# Shaping a nanobody against an Austwickia transcriptional regulator

The target is a transcriptional regulator from Austwickia, possibly just one domain of it, and the binder is a nanobody. Every structure and outcome here reflects a computer model's view of the interface, with nothing measured in a lab.

Target sequence: MEEFNKLIHSPIRLKILALLAGTNQTTHAHLQEVLGISPQHLSKQLKLLSDKGLIVTFKARKEGGSETVVFATPRGLSEFKKHRATLLHILNSLDKSPR

Starting nanobody: QVQLQESGGGLVQPGGSLRLSCAASGSISSDDVPGWYRQAPGKQREPVAISNGVIFIWYAEPVKGRFTISRDNAQNKVYLQMNSLKPEDTAVYYCWLLNPYTGRKSWGQGTQVTVSS

Predicted starting complex, target first:
Amino acid sequence: MEEFNKLIHSPIRLKILALLAGTNQTTHAHLQEVLGISPQHLSKQLKLLSDKGLIVTFKARKEGGSETVVFATPRGLSEFKKHRATLLHILNSLDKSPR
Amino acid sequence: QVQLQESGGGLVQPGGSLRLSCAASGSISSDDVPGWYRQAPGKQREPVAISNGVIFIWYAEPVKGRFTISRDNAQNKVYLQMNSLKPEDTAVYYCWLLNPYTGRKSWGQGTQVTVSS
């Protein structure tokens, strides 16, 4: 069994990567809405992921201003999938206990 | 540390095409995240195209359908095919590469693209 990824095994960071595994990209504004956390809290969480190369953030122009795009890296998706597999393995082993 | 060098810029008429090339001094892995940024005179550098693999590519709205990012890992090169060029595309174009294991970002020196009637 592989060890847990402690960076990914966080309530907020796990949700961020789970969403990106389904969509590949999102925005800072959308994540604030979905996660229900302050912009400052979200930015701190995104920085932790970005510093480890699991996501990329960048500003993109849009009508009326700019938006911050959040984009998963191939490594970020791979590490999330490994973490998910580890969790599922643990849970499946417990569920199959012969009691 | 990967060094990046762009080529293929130049002067072109509106509606024309250019293919930018970016040569990397070291190996480019499938996990690397290549991209292109541009900087027009008096403006901030902005992202144009960022690849997360062959299927997952982000393009800036003004270039969608006209620009295509690609790469050739065997030759350690990243490309930007630019079609249907407009005067608004005039800028210095920079190659960009993220190493997702170190978090290191590399920039090229830039290549000038000028679209003028």

Residues are numbered sequentially along each chain, without an antibody numbering scheme. The nanobody's CDR2 lies across the target's strands around F58 and F71, while CDR3 reaches strand residue V56 and helix residue R75. In CDR1, V33 rests against target T73. From the framework, P47 meets target F58, and E46 forms a salt bridge with target R61, although the binder's positively charged R38 and K43 are also near that arginine.

Each variant is made from, and compared with, the template: the leading design at that point, initially the starting nanobody.

## 1. What does N52Y+P100E do?

Binder N52, in CDR2, touches target F71 and P74 and hydrogen-bonds to the backbone of A72. Binder P100, in CDR3, lies against target R75 and hydrogen-bonds to it through its own backbone.

The variant comes out far behind in the prediction, with no reliable placement on the target. Tyrosine may be too bulky for the asparagine's site, and glutamate, though opposite in charge to R75, gives up proline's rigidity.

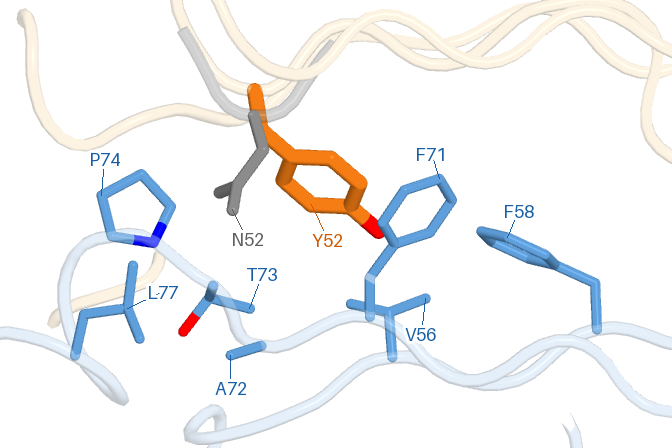
N52Y near target F71, A72 and P74, with the old side chain in gray, the new one in orange and target residues in blue. The close-ups each come from a single predicted structure, whose polar contacts are dashed; the text follows the consensus of the predictions, so the two can differ.

## 2. How does I50V+W58H fare?

Both positions are in CDR2 and face the target's strands: I50 touches F58 and F71, and W58 covers F58 and A60.

The result is a large predicted loss, and the binding mode becomes uncertain. Both mutations shrink a side chain, and histidine is also more polar, so the hydrophobic patch around target F58 is probably less well covered.

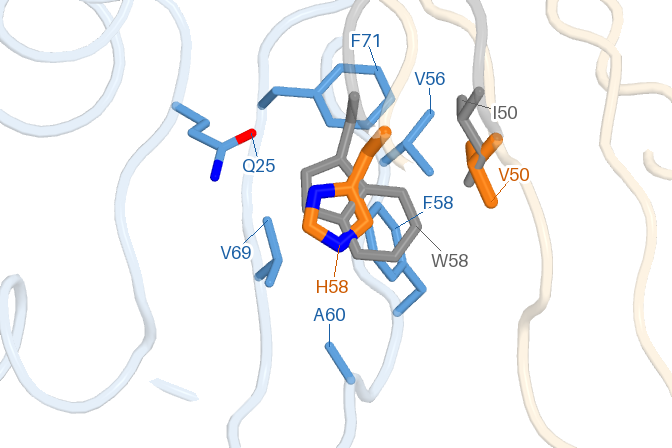
I50V and W58H with target F58, A60, V69 and F71.

## 3. What follows from N52L+P100W?

Binder N52 bonds to the backbone of target A72, and P100 sits against target R75.

This variant is predicted to bind much more weakly and has no dependable pose. Leucine is close to asparagine in size but cannot make its side-chain hydrogen bond, while tryptophan may crowd the proline's site.

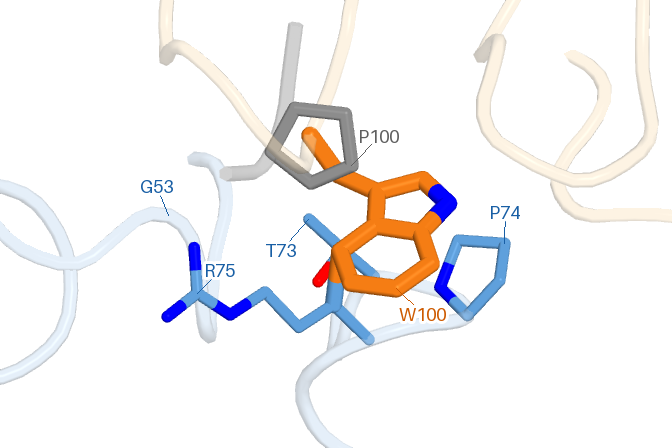
P100W beside target G53, T73, P74 and R75.

## 4. What is the effect of F56V+P100V?

Binder F56, in CDR2, leans on N24 in a target loop, while P100 meets target R75.

The pair is expected to reduce affinity, and the nanobody's position is left in doubt. Valine may be too short to reach N24, and at position 100 it resembles proline in bulk without restraining the backbone as proline does.

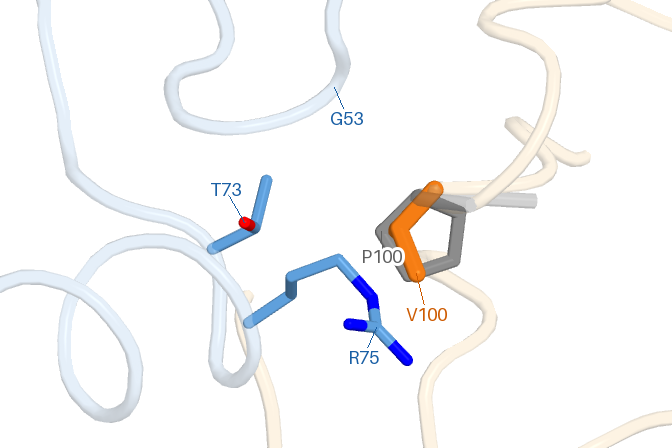
P100V among target G53, T73 and R75.

## 5. Where does I50L+Y101L lead?

Binder I50 contacts target F58 and F71, and Y101, in CDR3, lies along target R75.

Together the mutations are predicted to be very harmful, leaving no trustworthy pose. Leucine branches differently from isoleucine and may fit the target's rings less well. At position 101 it removes an aromatic face, a common partner for arginine.

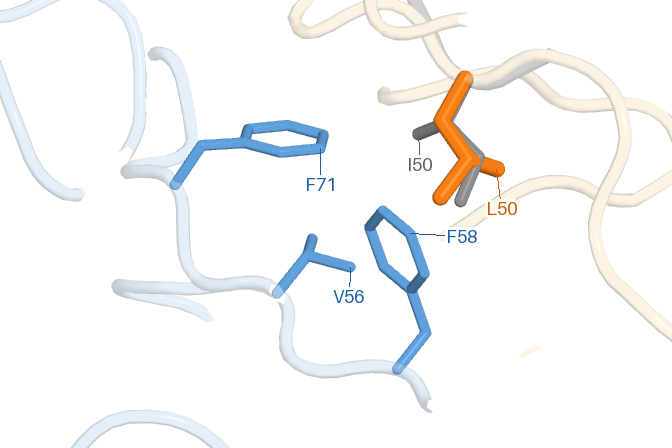
I50L facing target V56, F58 and F71.

## 6. What happens with N52W+P100D?

The binder's N52 is tucked against target F71 and P74, bonded to A72, and its P100 adjoins target R75.

The prediction puts this variant far behind, without a settled binding mode. Tryptophan probably overfills the asparagine's site. As with glutamate in variant 1, an acid near R75 does not rescue the combination.

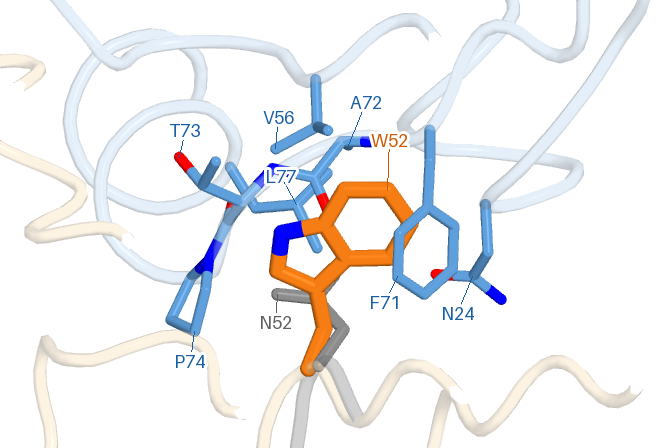
N52W, laid onto the earlier design's pose, near target N24, F71, A72 and P74.

## 7. How does F56T+W58V compare?

These aromatic CDR2 residues touch different spots on the target: F56 meets N24, and W58 spans F58 and A60.

A large predicted loss follows, and the complex cannot be placed with confidence. Short, branched side chains likely cannot replace the broad contact surface of the rings.

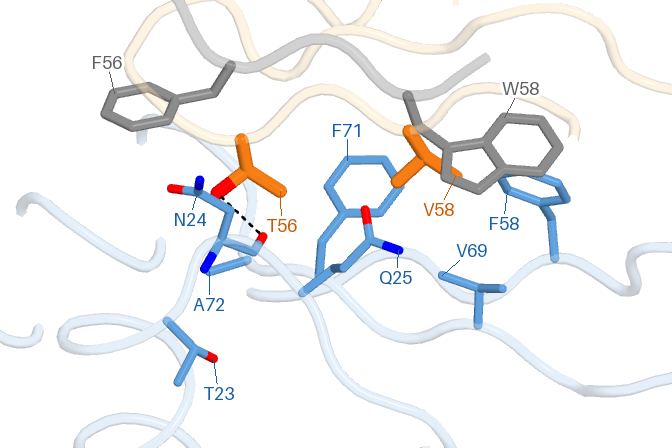
F56T and W58V with target N24, Q25, F58, V69 and F71.

## 8. What comes of W96Q+P100Y?

In the binder's CDR3, W96 touches target V56 and P100 touches target R75.

The variant is predicted to bind more weakly, and how it would sit is unclear. Glutamine offers a polar group to a nonpolar valine, and tyrosine replaces a compact, rigid residue with a bulky one. Either could be responsible.

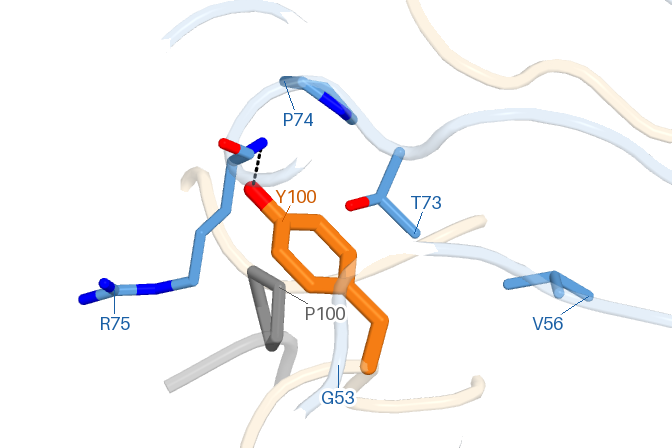
P100Y near target G53, V56, T73 and R75.

## 9. What does I55L+G103V do?

Binder I55, in CDR2, makes no consistent contact with the target. G103, in CDR3, only grazes D51 on a target helix.

The variant comes out far ahead in the prediction and becomes the template. V103 now rests against target D51 and K52, while L55 still has no regular partner. Elsewhere, binder D31 gains contact with target P74, L98 with V56, and P100 with G53.

Valine plausibly fills space that glycine left empty and helps seat CDR3, though its effect cannot be separated from that of I55L.

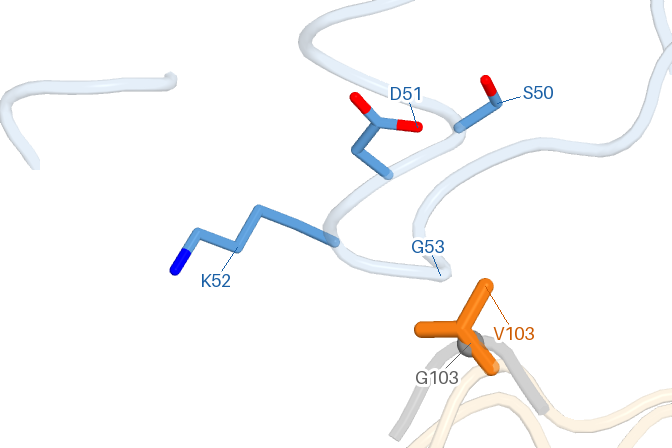
G103V beside target S50, D51, K52 and G53.

## 10. How does N52M+W58V fare?

In the new template, binder N52 still meets target F71, P74 and the backbone of A72, and W58 covers target V69 as well as F58 and A60.

The mutations are expected to reduce affinity sharply, and no convincing pose emerges. Methionine is flexible but cannot reproduce the amide's hydrogen bond, and valine probably leaves much of the strand surface bare.

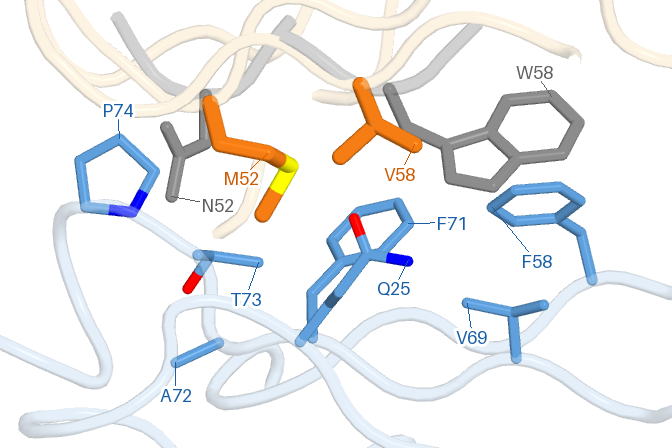
N52M and W58V with target F58, V69, F71, A72 and P74.

## 11. What is the effect of W58V+L98W?

Binder W58 lies over target F58, A60 and V69, while L98, in CDR3, touches target V56.

This is a large predicted loss, with an uncertain binding mode. A tryptophan added in CDR3 does not make up for the one removed from CDR2. It may itself be too large, but W58V could account for the result alone.

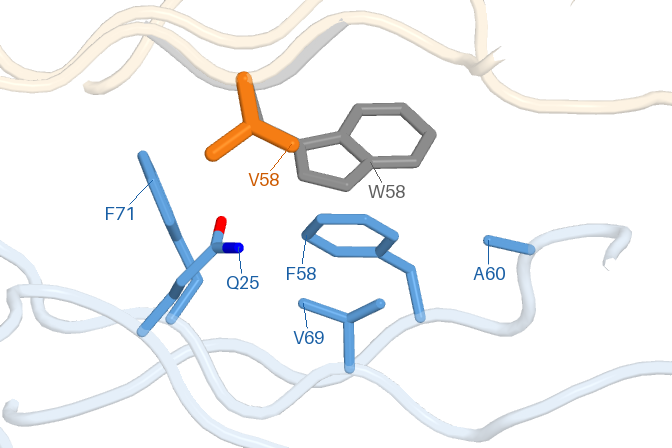
W58V, laid onto the earlier design's pose, over target F58, A60, V69 and F71.

## 12. What follows from F56P+Y101L?

Binder F56 now contacts target F71 as well as N24, and Y101 lies along target R75.

The variant is predicted to bind far more weakly. P56 makes a backbone hydrogen bond to target N24 but lacks the phenylalanine's packing, and L101 only brushes R75. Binder D31 also loses target P74, and P100 loses its hydrogen bond to R75. The new bond seems poor compensation for the missing rings and the loosened hold on the target helix.

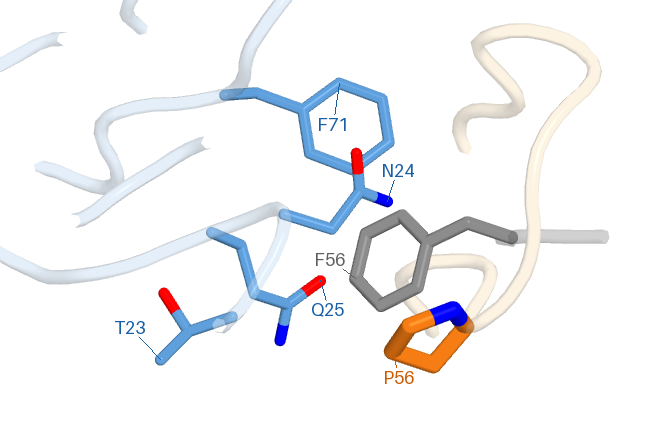
F56P near target T23, N24, Q25 and F71.

## 13. Where does L98V+Y101M lead?

Within CDR3, L98 meets target V56 and Y101 meets target R75.

The pair is predicted to be strongly harmful, and the nanobody finds no reliable position. Valine may fall short of V56, and methionine, like leucine before it, has no flat ring to set against the arginine.

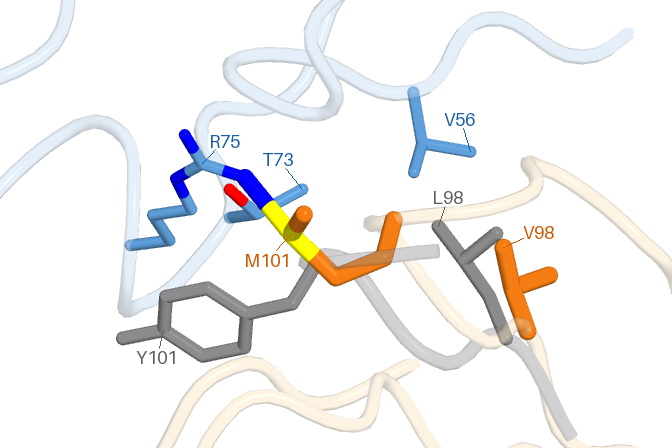
L98V and Y101M with target V56, T73 and R75.

## 14. What happens with L98F+K105Q?

Binder L98 touches target V56, while K105, also in CDR3, has no lasting contact with the target.

The variant is a predicted gain and takes over as the template. F98 reaches target G53 and T73 as well as V56, although binder W96 loses its contact with V56. Q105 remains without a steady partner.

The phenyl ring probably fills this site more completely than leucine, but removing the lysine's charge may also contribute.

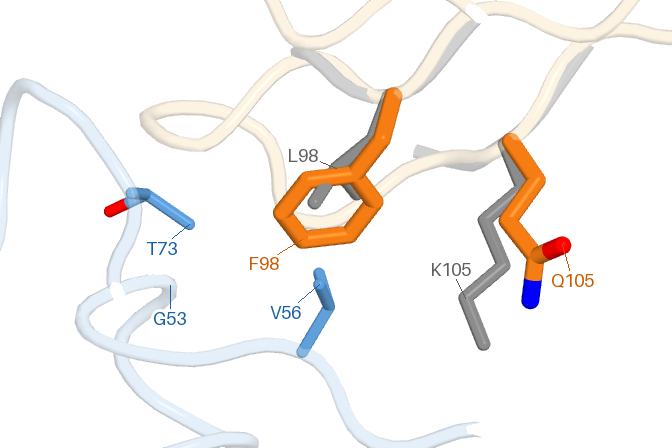
L98F and K105Q, with target G53, V56 and T73.

## 15. How does D31Y+F56Y compare?

Binder D31, in CDR1, rests against target P74, and F56 leans on target N24.

These mutations are expected to enhance affinity, and both pass into the template. Y56 stays against N24, binder N52 now nestles against N24 too, and Y31 only skims P74. Tyrosine at 56 keeps the ring and adds a hydroxyl that may suit this polar loop, but the contacts do not clearly explain the gain.

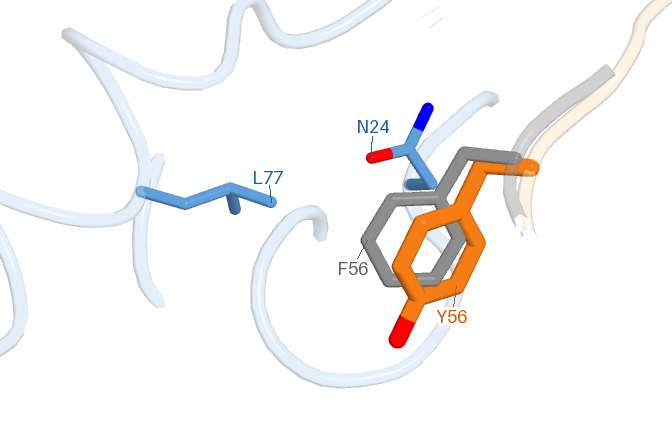
F56Y with target N24 and L77.

## 16. What comes of S30N+P100L?

Binder S30, in CDR1, makes only glancing contact with target P74. P100 fits against target G53, T73 and R75, keeping its backbone hydrogen bond to R75.

The variant falls far behind in the prediction and lacks a credible pose. Since S30 is peripheral, the likelier cause is the loss of proline, whose ring may hold CDR3 in the shape that meets R75.

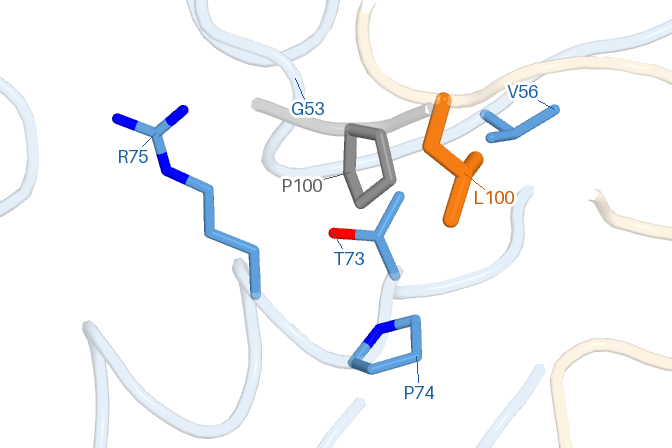
P100L among target G53, T73, P74 and R75.

## 17. What does W58V+Y101D do?

Binder W58 now spans target F58, A60, V69 and F71, and Y101 remains against target R75.

Much weaker binding is predicted, with no well-defined pose. Valine again removes a broad hydrophobic surface. Aspartate could in principle pair with R75, but nothing here suggests that its charge substitutes for the tyrosine ring.

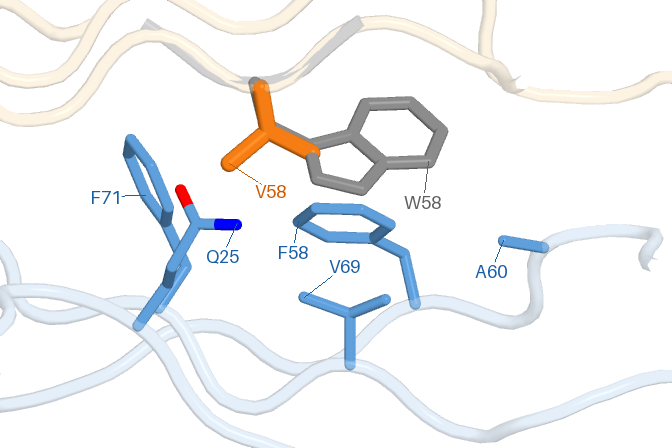
W58V, laid onto the earlier design's pose, facing target F58, A60, V69 and F71.

## 18. How does N52Q+V103N fare?

Binder N52 hydrogen-bonds to target N24 and the backbone of A72, and touches N24, F71 and P74. V103 rests against target D51 and K52.

The variant comes out behind in the prediction. Q52 keeps the bond to N24 and the contacts with F71 and P74, and adds T73, but loses the bond to A72 and the packing against N24. N103 trades valine's packing for a hydrogen bond to the backbone of D51. Binder P47 also loses contact with target K59.

Glutamine may be too long to bond with A72, and position 103 may gain more from nonpolar bulk than from a polar bond.

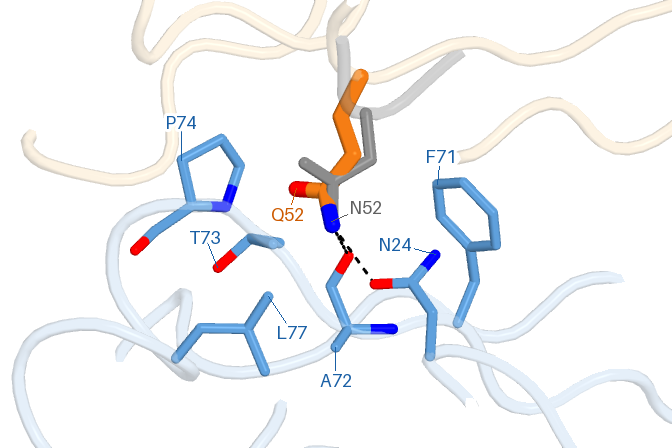
N52Q near target N24, F71, A72, T73 and P74.

## What does this target want from a binder?

The best design is variant 15, which carries D31Y+I55L+F56Y+L98F+G103V+K105Q. It comes out far ahead of the starting nanobody in the prediction, and its interface is modelled with confidence.

Final nanobody: QVQLQESGGGLVQPGGSLRLSCAASGSISSYDVPGWYRQAPGKQREPVAISNGVLYIWYAEPVKGRFTISRDNAQNKVYLQMNSLKPEDTAVYYCWLFNPYTVRQSWGQGTQVTVSS

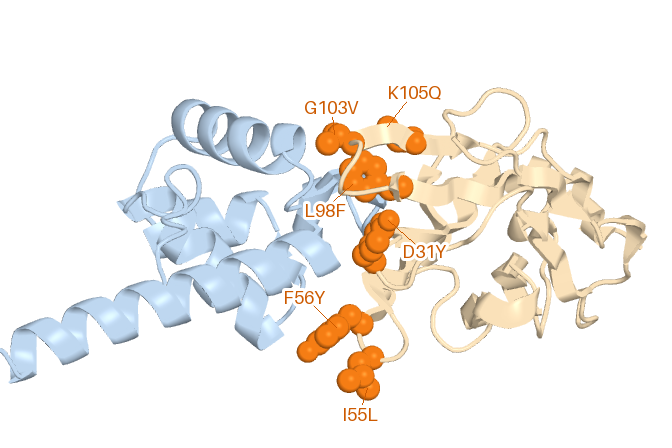
The whole final complex, with the target in pale blue, the binder in pale orange and side chains that differ from the start as orange spheres.

Because mutations came in pairs, the preferences at single positions are inferences. Over the target's strand surface of F58, A60, V69 and F71, the predictions favor broad hydrophobic cover from binder W58 and I50, supported by P47. Beside it they favor a short amide, N52, bonded to target N24 and the A72 backbone, and an aromatic ring at binder position 56 against N24.

In CDR3, they favor phenylalanine at 98 against target G53, V56 and T73, proline at 100 and tyrosine at 101 against R75, and a compact nonpolar valine at 103 against D51 and K52.

The predictions argue against replacing binder N52 or P100, against giving up the rings at 56, 58 or 101, and against trading close packing for an acid near R75 or an isolated hydrogen bond. They favor keeping that core and filling out the CDR3 contacts beside it.